The target is an ACT domain protein from Bacillota.

Target sequence: MEKINFYLINASIVPDIYKKVITAKSLLASGKAKSASQAAKMADISRSAYYKYKDAIFEYHGDDSSDTATINAKLMDNAGVLSSLMNELYKAGANVLSVNQSVPIHSVADVSVTVQIAEMTATKQELLNSIKEIDGVNSVVLS

Starting binder sequence: SEEVERLAEALRNGDTSFSFGGERIYLSVDRDGSITLFLSSPLSSEDFQELLELFVAVRRRLRAQ

All structures and outcomes here are computed predictions, untested by experiment.

What happens when the binder takes two edits, V to L at position 29 and P to A at position 42? V29, on the second strand, has no stable target contact, while P42, in a loop, rests against target N95.

Result: The variant comes out behind in the prediction and cannot be placed reliably on the target. Proline may hold the loop in a useful shape, but either edit could be responsible. The starting design remains the incumbent, the best so far and the basis for each new variant.

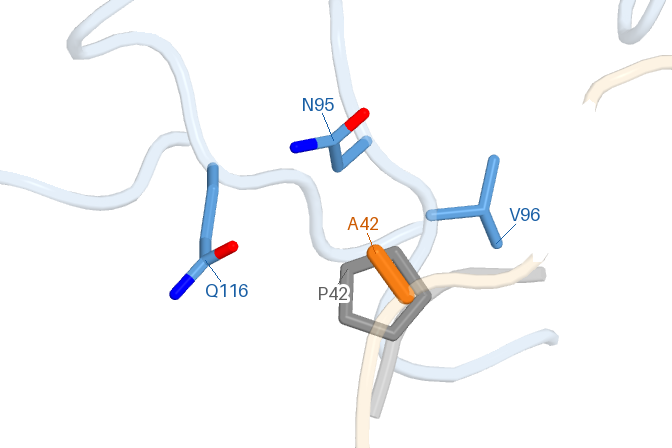
P to A at position 42, with the old side chain gray, the new one orange, and target N95, V96 and Q116 blue. Each close-up shows one of several predicted models, with close polar atoms joined by dashes; the text follows the consensus of the predictions, so the two can differ.

How does the binder fare with I to R at position 35, Q to L at position 49 and L to F at position 52? I35, on the third strand, pairs its backbone with target Q101. On the second helix, Q49 hydrogen-bonds to target S83, and L52 lies against target L82, S83 and M86.

Result: It is far inferior by the score, with no dependable binding arrangement. A charge on the pairing strand or a bulky ring between the helices could disturb the fit.

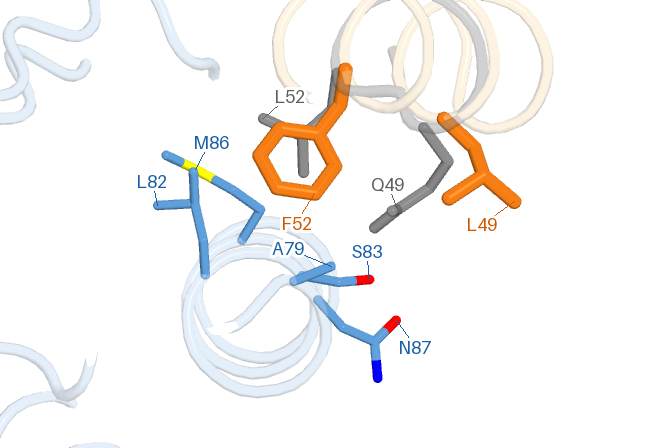
L to F at position 52 and Q to L at position 49, overlaid on the earlier pose near target L82, S83 and M86.

Does S to G at position 44 matter? This loop serine only grazes target Y90.

Result: The prediction is about level, and the incumbent stays. G44 makes no lasting contact. The binder shifts, gaining a hydrogen bond from its L43 backbone to target Y90 but losing the packing of its L39 against target L97, changes that may offset each other.

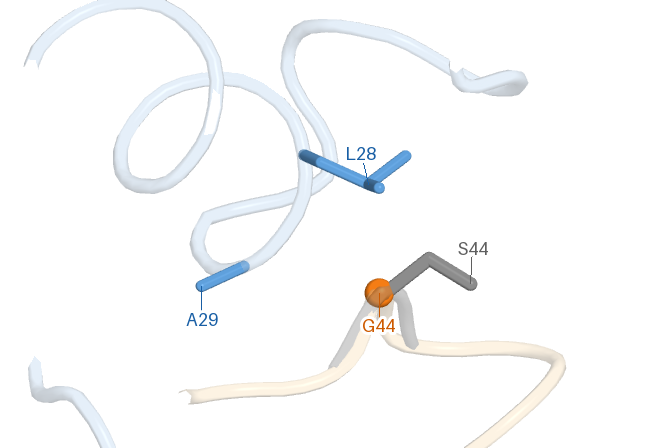
S to G at position 44, with target L28 and A29, the old binder overlaid on the new pose.

What about N to Q at position 13, a first-helix site with no regular target partner?

Result: The two designs roughly tie, so N13 stays. The pose moves, and the longer amide just brushes target M1, probably too lightly to count.

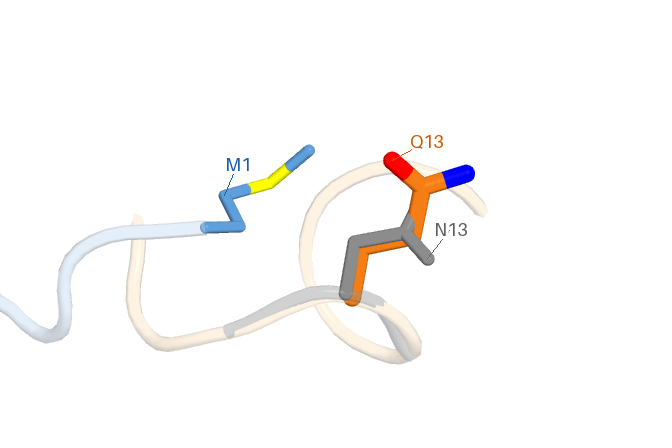
N to Q at position 13, shown in the new pose beside target M1.

What follows from S to E at position 45? This second-helix serine sits against target Y90.

Result: The variant comes out ahead in the prediction and becomes the incumbent. In a shifted pose, E45 keeps the Y90 contact and adds a hydrogen bond to target N87. Glutamate's greater reach probably lets it lie along the ring while its carboxylate meets the amide.

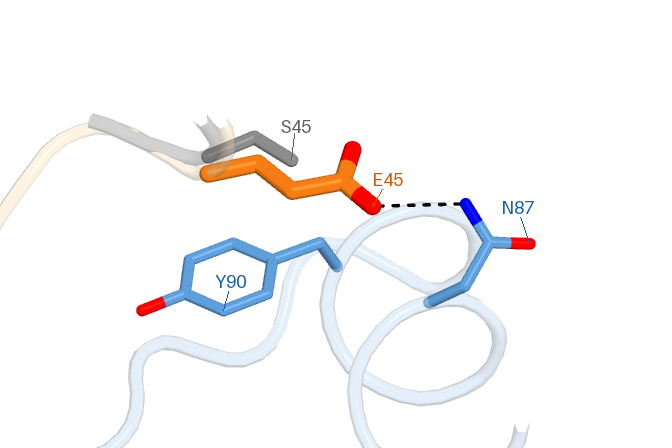
S to E at position 45, shown in the new pose with target N87 and Y90.

Does N to S at position 13 make a difference? The binder's asparagine still has no consistent contact.

Result: By the score, little changes, and the edit is dropped. S13 hydrogen-bonds to target K3 through its backbone, so an added bond need not bring an advantage.

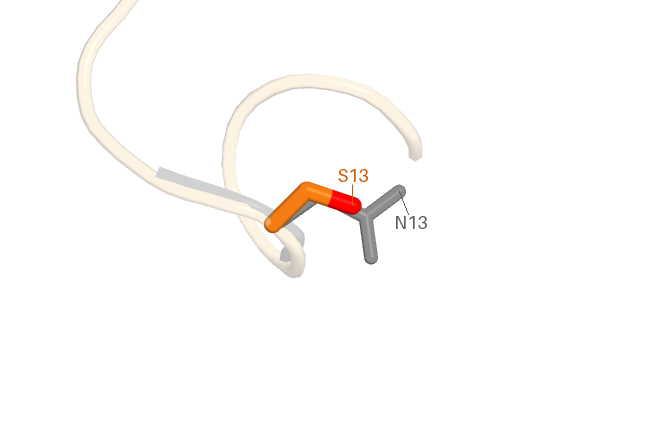
N to S at position 13, with no target residue near enough to draw.

What does reversing a charge do, with E to R at position 45? E45 bonds to target N87 and leans on Y90.

Result: Arginine is inferior by the score. It still touches Y90, but the binder shifts, losing the N87 bond and the bond from its Q49 to the backbone of target S83. The longer, positive side chain seems a poorer match here.

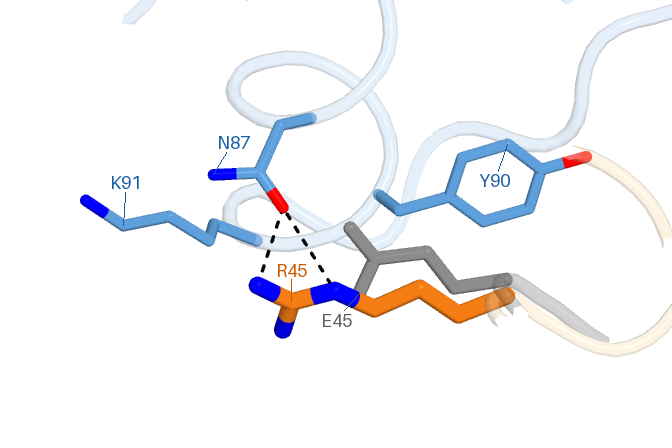
E to R at position 45, shown in the new pose with target N87, Y90 and K91.

How do E to L at position 45, R to V at position 60 and R to F at position 63 work together? Along this helix, E45 meets target N87 and Y90, R60 has no fixed partner, and R63 forms a salt bridge with target D77 and touches P104.

Result: The variant falls far behind in the prediction. L45 retains Y90 and F63 finds target V103, but the N87 bond and R63's salt bridge disappear, as do binder Q49's bonds to S83 as the pose moves. Losing polar contacts at both ends of the helix may explain it, though no edit is isolated.

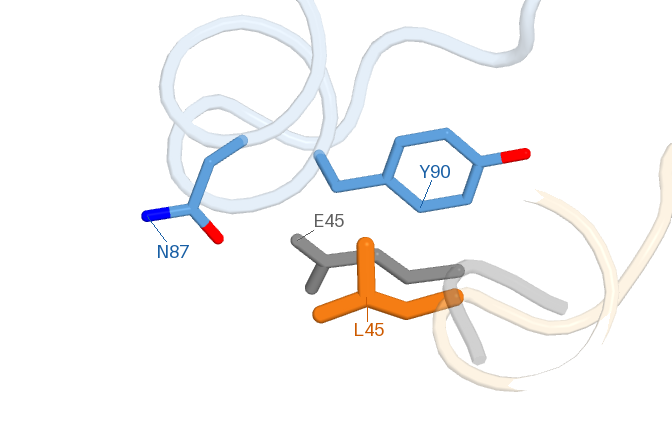
E to L at position 45, beside target N87 and Y90.

What is the effect of Y to M at position 26? This second-strand tyrosine only skims target F58 and E59.

Result: Methionine is far inferior by the score. It holds no steady contact, and the shifted binder loses its P42 contact with target L97 and its E45 bond to target N87. Tyrosine's faint contacts do not explain so large a drop.

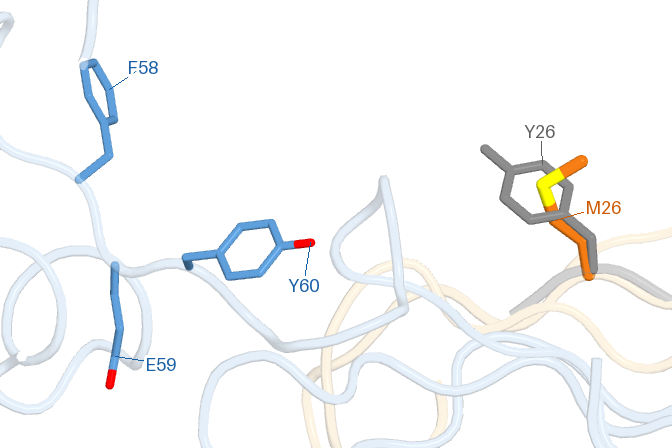
Y to M at position 26, with target F58, E59 and Y60.

How does an isomer compare, with L to I at position 52? L52 nestles against L82, S83 and M86 on the target's helix.

Result: It comes out far behind. I52 keeps S83 and M86 but loses L82. As the binder moves, its L39 gains target V96, while its P42 leaves L97 and its side-chain bonds to N87 and S83 break. Isoleucine branches closer to the backbone, which probably suits both the helix and this surface less well.

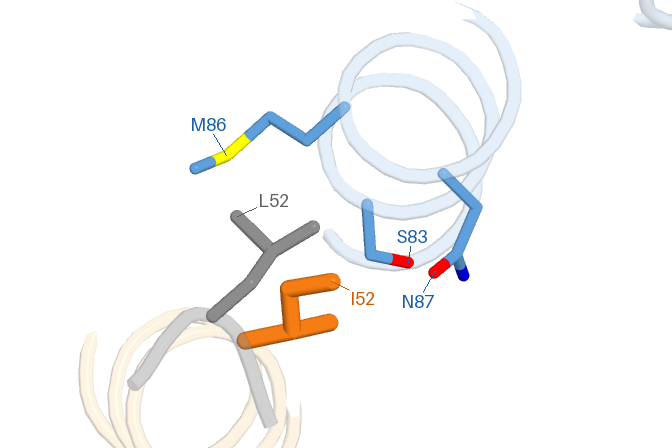
L to I at position 52, shown in the new pose with target S83, M86 and N87.

What comes of S to M at position 17, a first-strand site without a stable target contact?

Result: The prediction puts this variant far behind. M17 finds no partner either, the pose shifts, and binder E45 loses its bond to target N87. Contacts at the edited site offer no explanation.

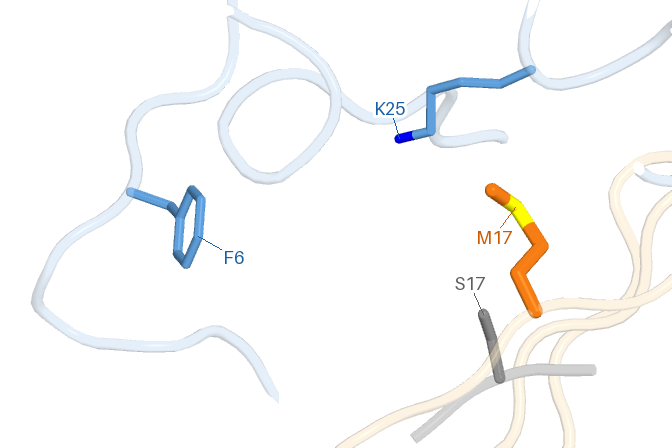
S to M at position 17, with target F6 and K25.

What if Y to R at position 26 accompanies L to F at position 37 and L to V at position 43? Y26 lightly touches target F58 and E59, L37 pairs its backbone with target V99, and L43 grazes target Y90.

Result: The combination is far inferior by the score and yields no trustworthy pose. A ring at position 37 might crowd the paired strands, but replacing Y26 has already proved costly alone.

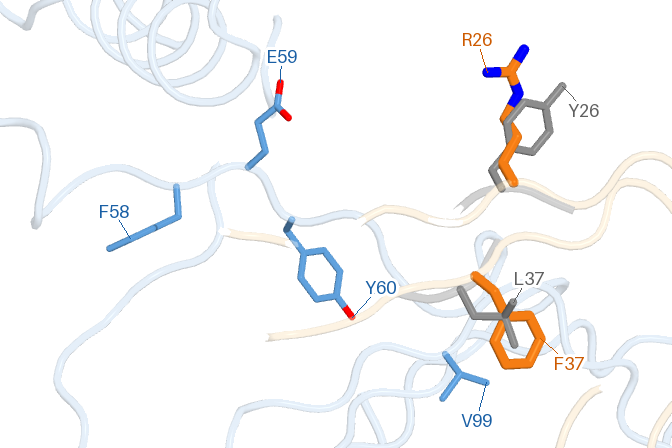
L to F at position 37 and Y to R at position 26, with target F58, E59, Y60 and V99.

Where do E to M at position 45 and L to M at position 52 leave the binder? E45 contacts target N87 and Y90, and L52 covers target L82, S83 and M86.

Result: They leave it behind in the prediction. M45 touches N87 and Y90 without the hydrogen bond, and M52 keeps L82 and M86 only. The shifted binder gains an L39 contact with target V96 but loses others, including that of its F48 with Y90. Flexible methionines may position the helix less precisely.

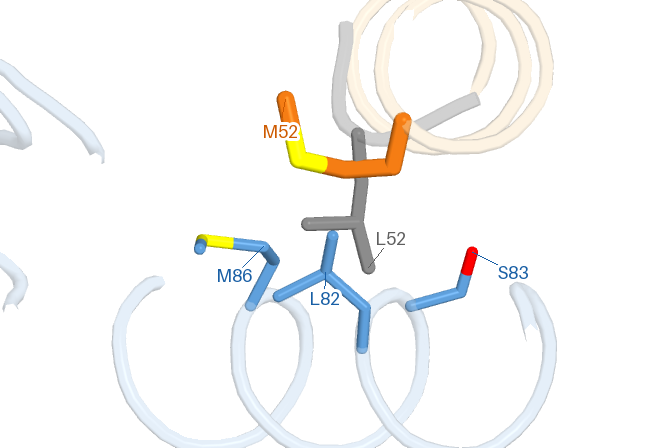
L to M at position 52, against target L82, S83 and M86.

What happens with I to L at position 35 and Q to M at position 49? I35 pairs with the backbone of target Q101, and Q49 bonds to both the side chain and backbone of target S83.

Result: This variant is superior by the score, and both edits enter the incumbent. L35 preserves the pairing, M49 lies across target S83 and M86, and binder F55 reaches target L82. Better nonpolar packing plausibly outweighs the lost hydrogen bonds, including binder E45's to N87, although neither edit can take sole credit.

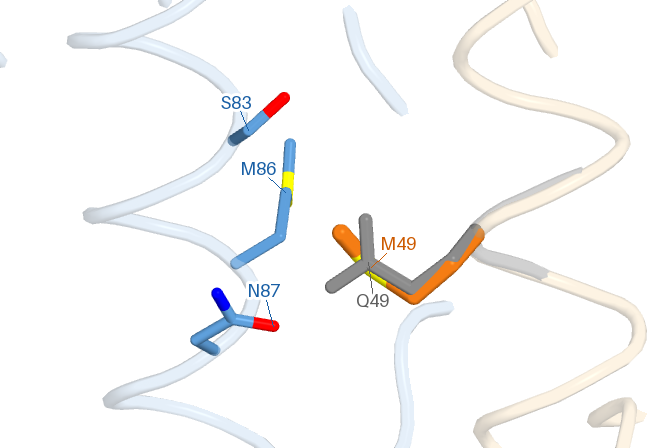
Q to M at position 49, shown in the new pose with target S83, M86 and N87.

How does the binder respond to D to N at position 15, Y to S at position 26 and V to Q at position 56? D15, on the first strand, forms a salt bridge with target K54 but sits near the like-charged D55. Y26 now lacks a steady contact, and V56, on the second helix, touches target A79.

Result: The variant comes out ahead, and all three edits carry forward. N15 rests on target D55, S26 meets F58, and Q56 brushes L82, which binder F55 releases. New hydrogen bonds join binder S17, T36 and R59 to target D55, N5 and the S102 backbone, respectively. Relieving charge repulsion and shrinking residue 26 may let the sheet settle closer, but their contributions cannot be separated.

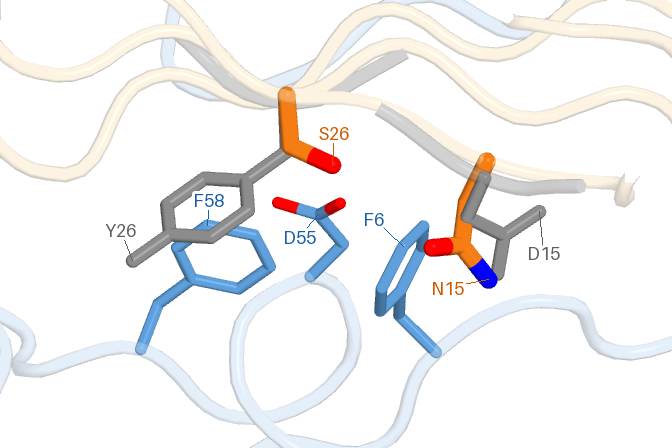
D to N at position 15 and Y to S at position 26, shown in the new pose with target F6, D55 and F58.

What do D to E at position 30 and F to L at position 48 change? D30, on the second strand, touches target K3, while the helix residue F48 sits among target M86, Y90 and V96.

Result: The pair is inferior by the score. E30 only skims target N100, and L48 hardly reaches M86 and V96. Binder S34 and F38 gain contacts, while those recently made by S17, S26 and T36 vanish. Leucine is probably too small to replace the ring, though E30 may contribute.

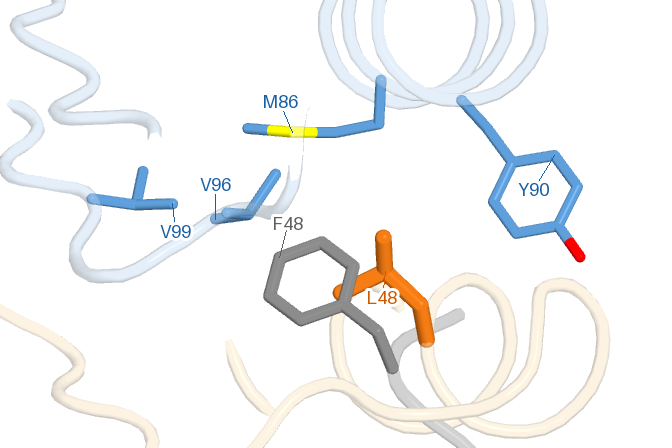
F to L at position 48, among target M86, Y90, V96 and V99.

What is the outcome of R to K at position 31 with R to G at position 59? R31, in a loop, has no regular partner. R59 forms a salt bridge with target D77, lies against Q101 and bonds to the S102 backbone.

Result: The variant is about even by the score and is not adopted. Neither new residue holds a contact, and the same S17, S26 and T36 contacts lapse. These losses leave the tie unexplained, though binder R63 may suffice to pair with D77.

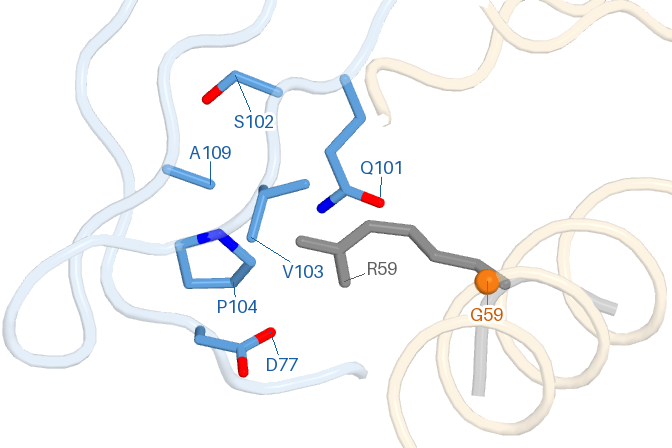
R to G at position 59, near target D77, Q101, S102 and P104.

How do L to V at position 37, L to I at position 39 and E to A at position 53 fare? The third-strand leucines pair with and pack against target V99 and L97, respectively. E53, on the second helix, has no stable contact.

Result: Together they come out behind. V37 and I39 keep those partners, and A53 gains none. Binder F38 picks up target S98, while the S17, S26 and T36 contacts again drop away. Beta-branched side chains may fit less snugly, but the cause is uncertain.

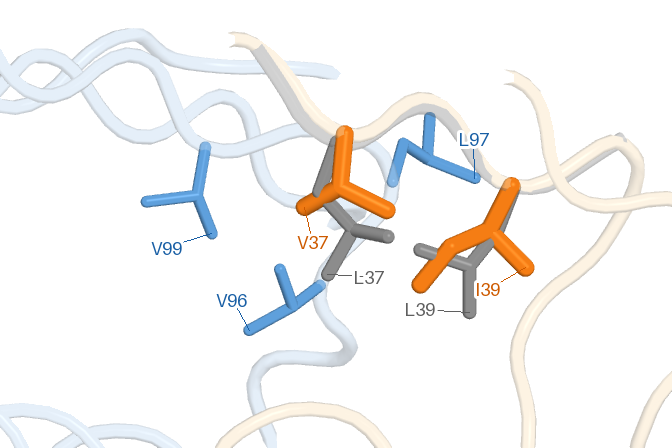
L to V at position 37 and L to I at position 39, with target V96, L97 and V99.

What does M to F at position 49 do? M49 lies across target S83 and M86.

Result: The prediction is essentially unchanged, so methionine stays. F49 contacts target M86, N87 and Y90, suggesting room for either nonpolar shape. The S17, S26 and T36 contacts disappear here too, so their loss alone seems not to decide an outcome.

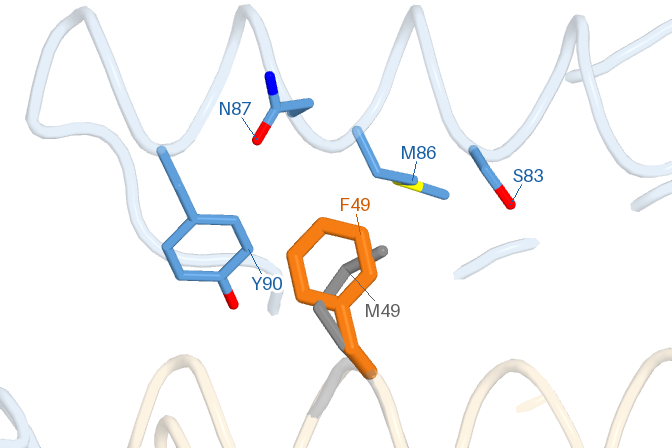
M to F at position 49, shown in the new pose with target S83, M86, N87 and Y90.

The best design overall carries N15, S26, L35, E45, M49 and Q56. It comes out far ahead of the start, with a confidently predicted interface.

Final binder sequence: SEEVERLAEALRNGNTSFSFGGERISLSVDRDGSLTLFLSSPLSEEDFMELLELFQAVRRRLRAQ

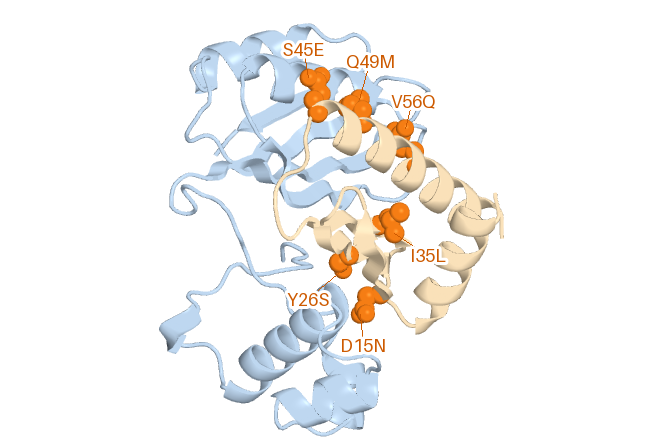
The final complex, with the target pale blue, the binder pale orange and side chains that differ from the start as orange spheres.

The predictions favor a binder strand whose L35, L37 and L39 pair with the backbone of target Q101, V99 and L97, beside a helix that covers target M86 and its neighbors. That helix does best with an aromatic ring at 48, methionine or phenylalanine at 49, leucine at 52, and glutamate at 45 against target Y90. Binder R59 and R63 meet target D77, although R59 appears dispensable. On the sheet, a neutral residue at 15 near target D55 and serine at 26 near F58 are favored in combination with binder Q56.

The predictions argue against isoleucine at 52, arginine at 45, and methionine at 17 or 26. Less certainly, since these edits come in groups, they also discourage shrinking binder F48, replacing P42 or R63, and putting charged, aromatic or beta-branched residues in place of the strand's leucines.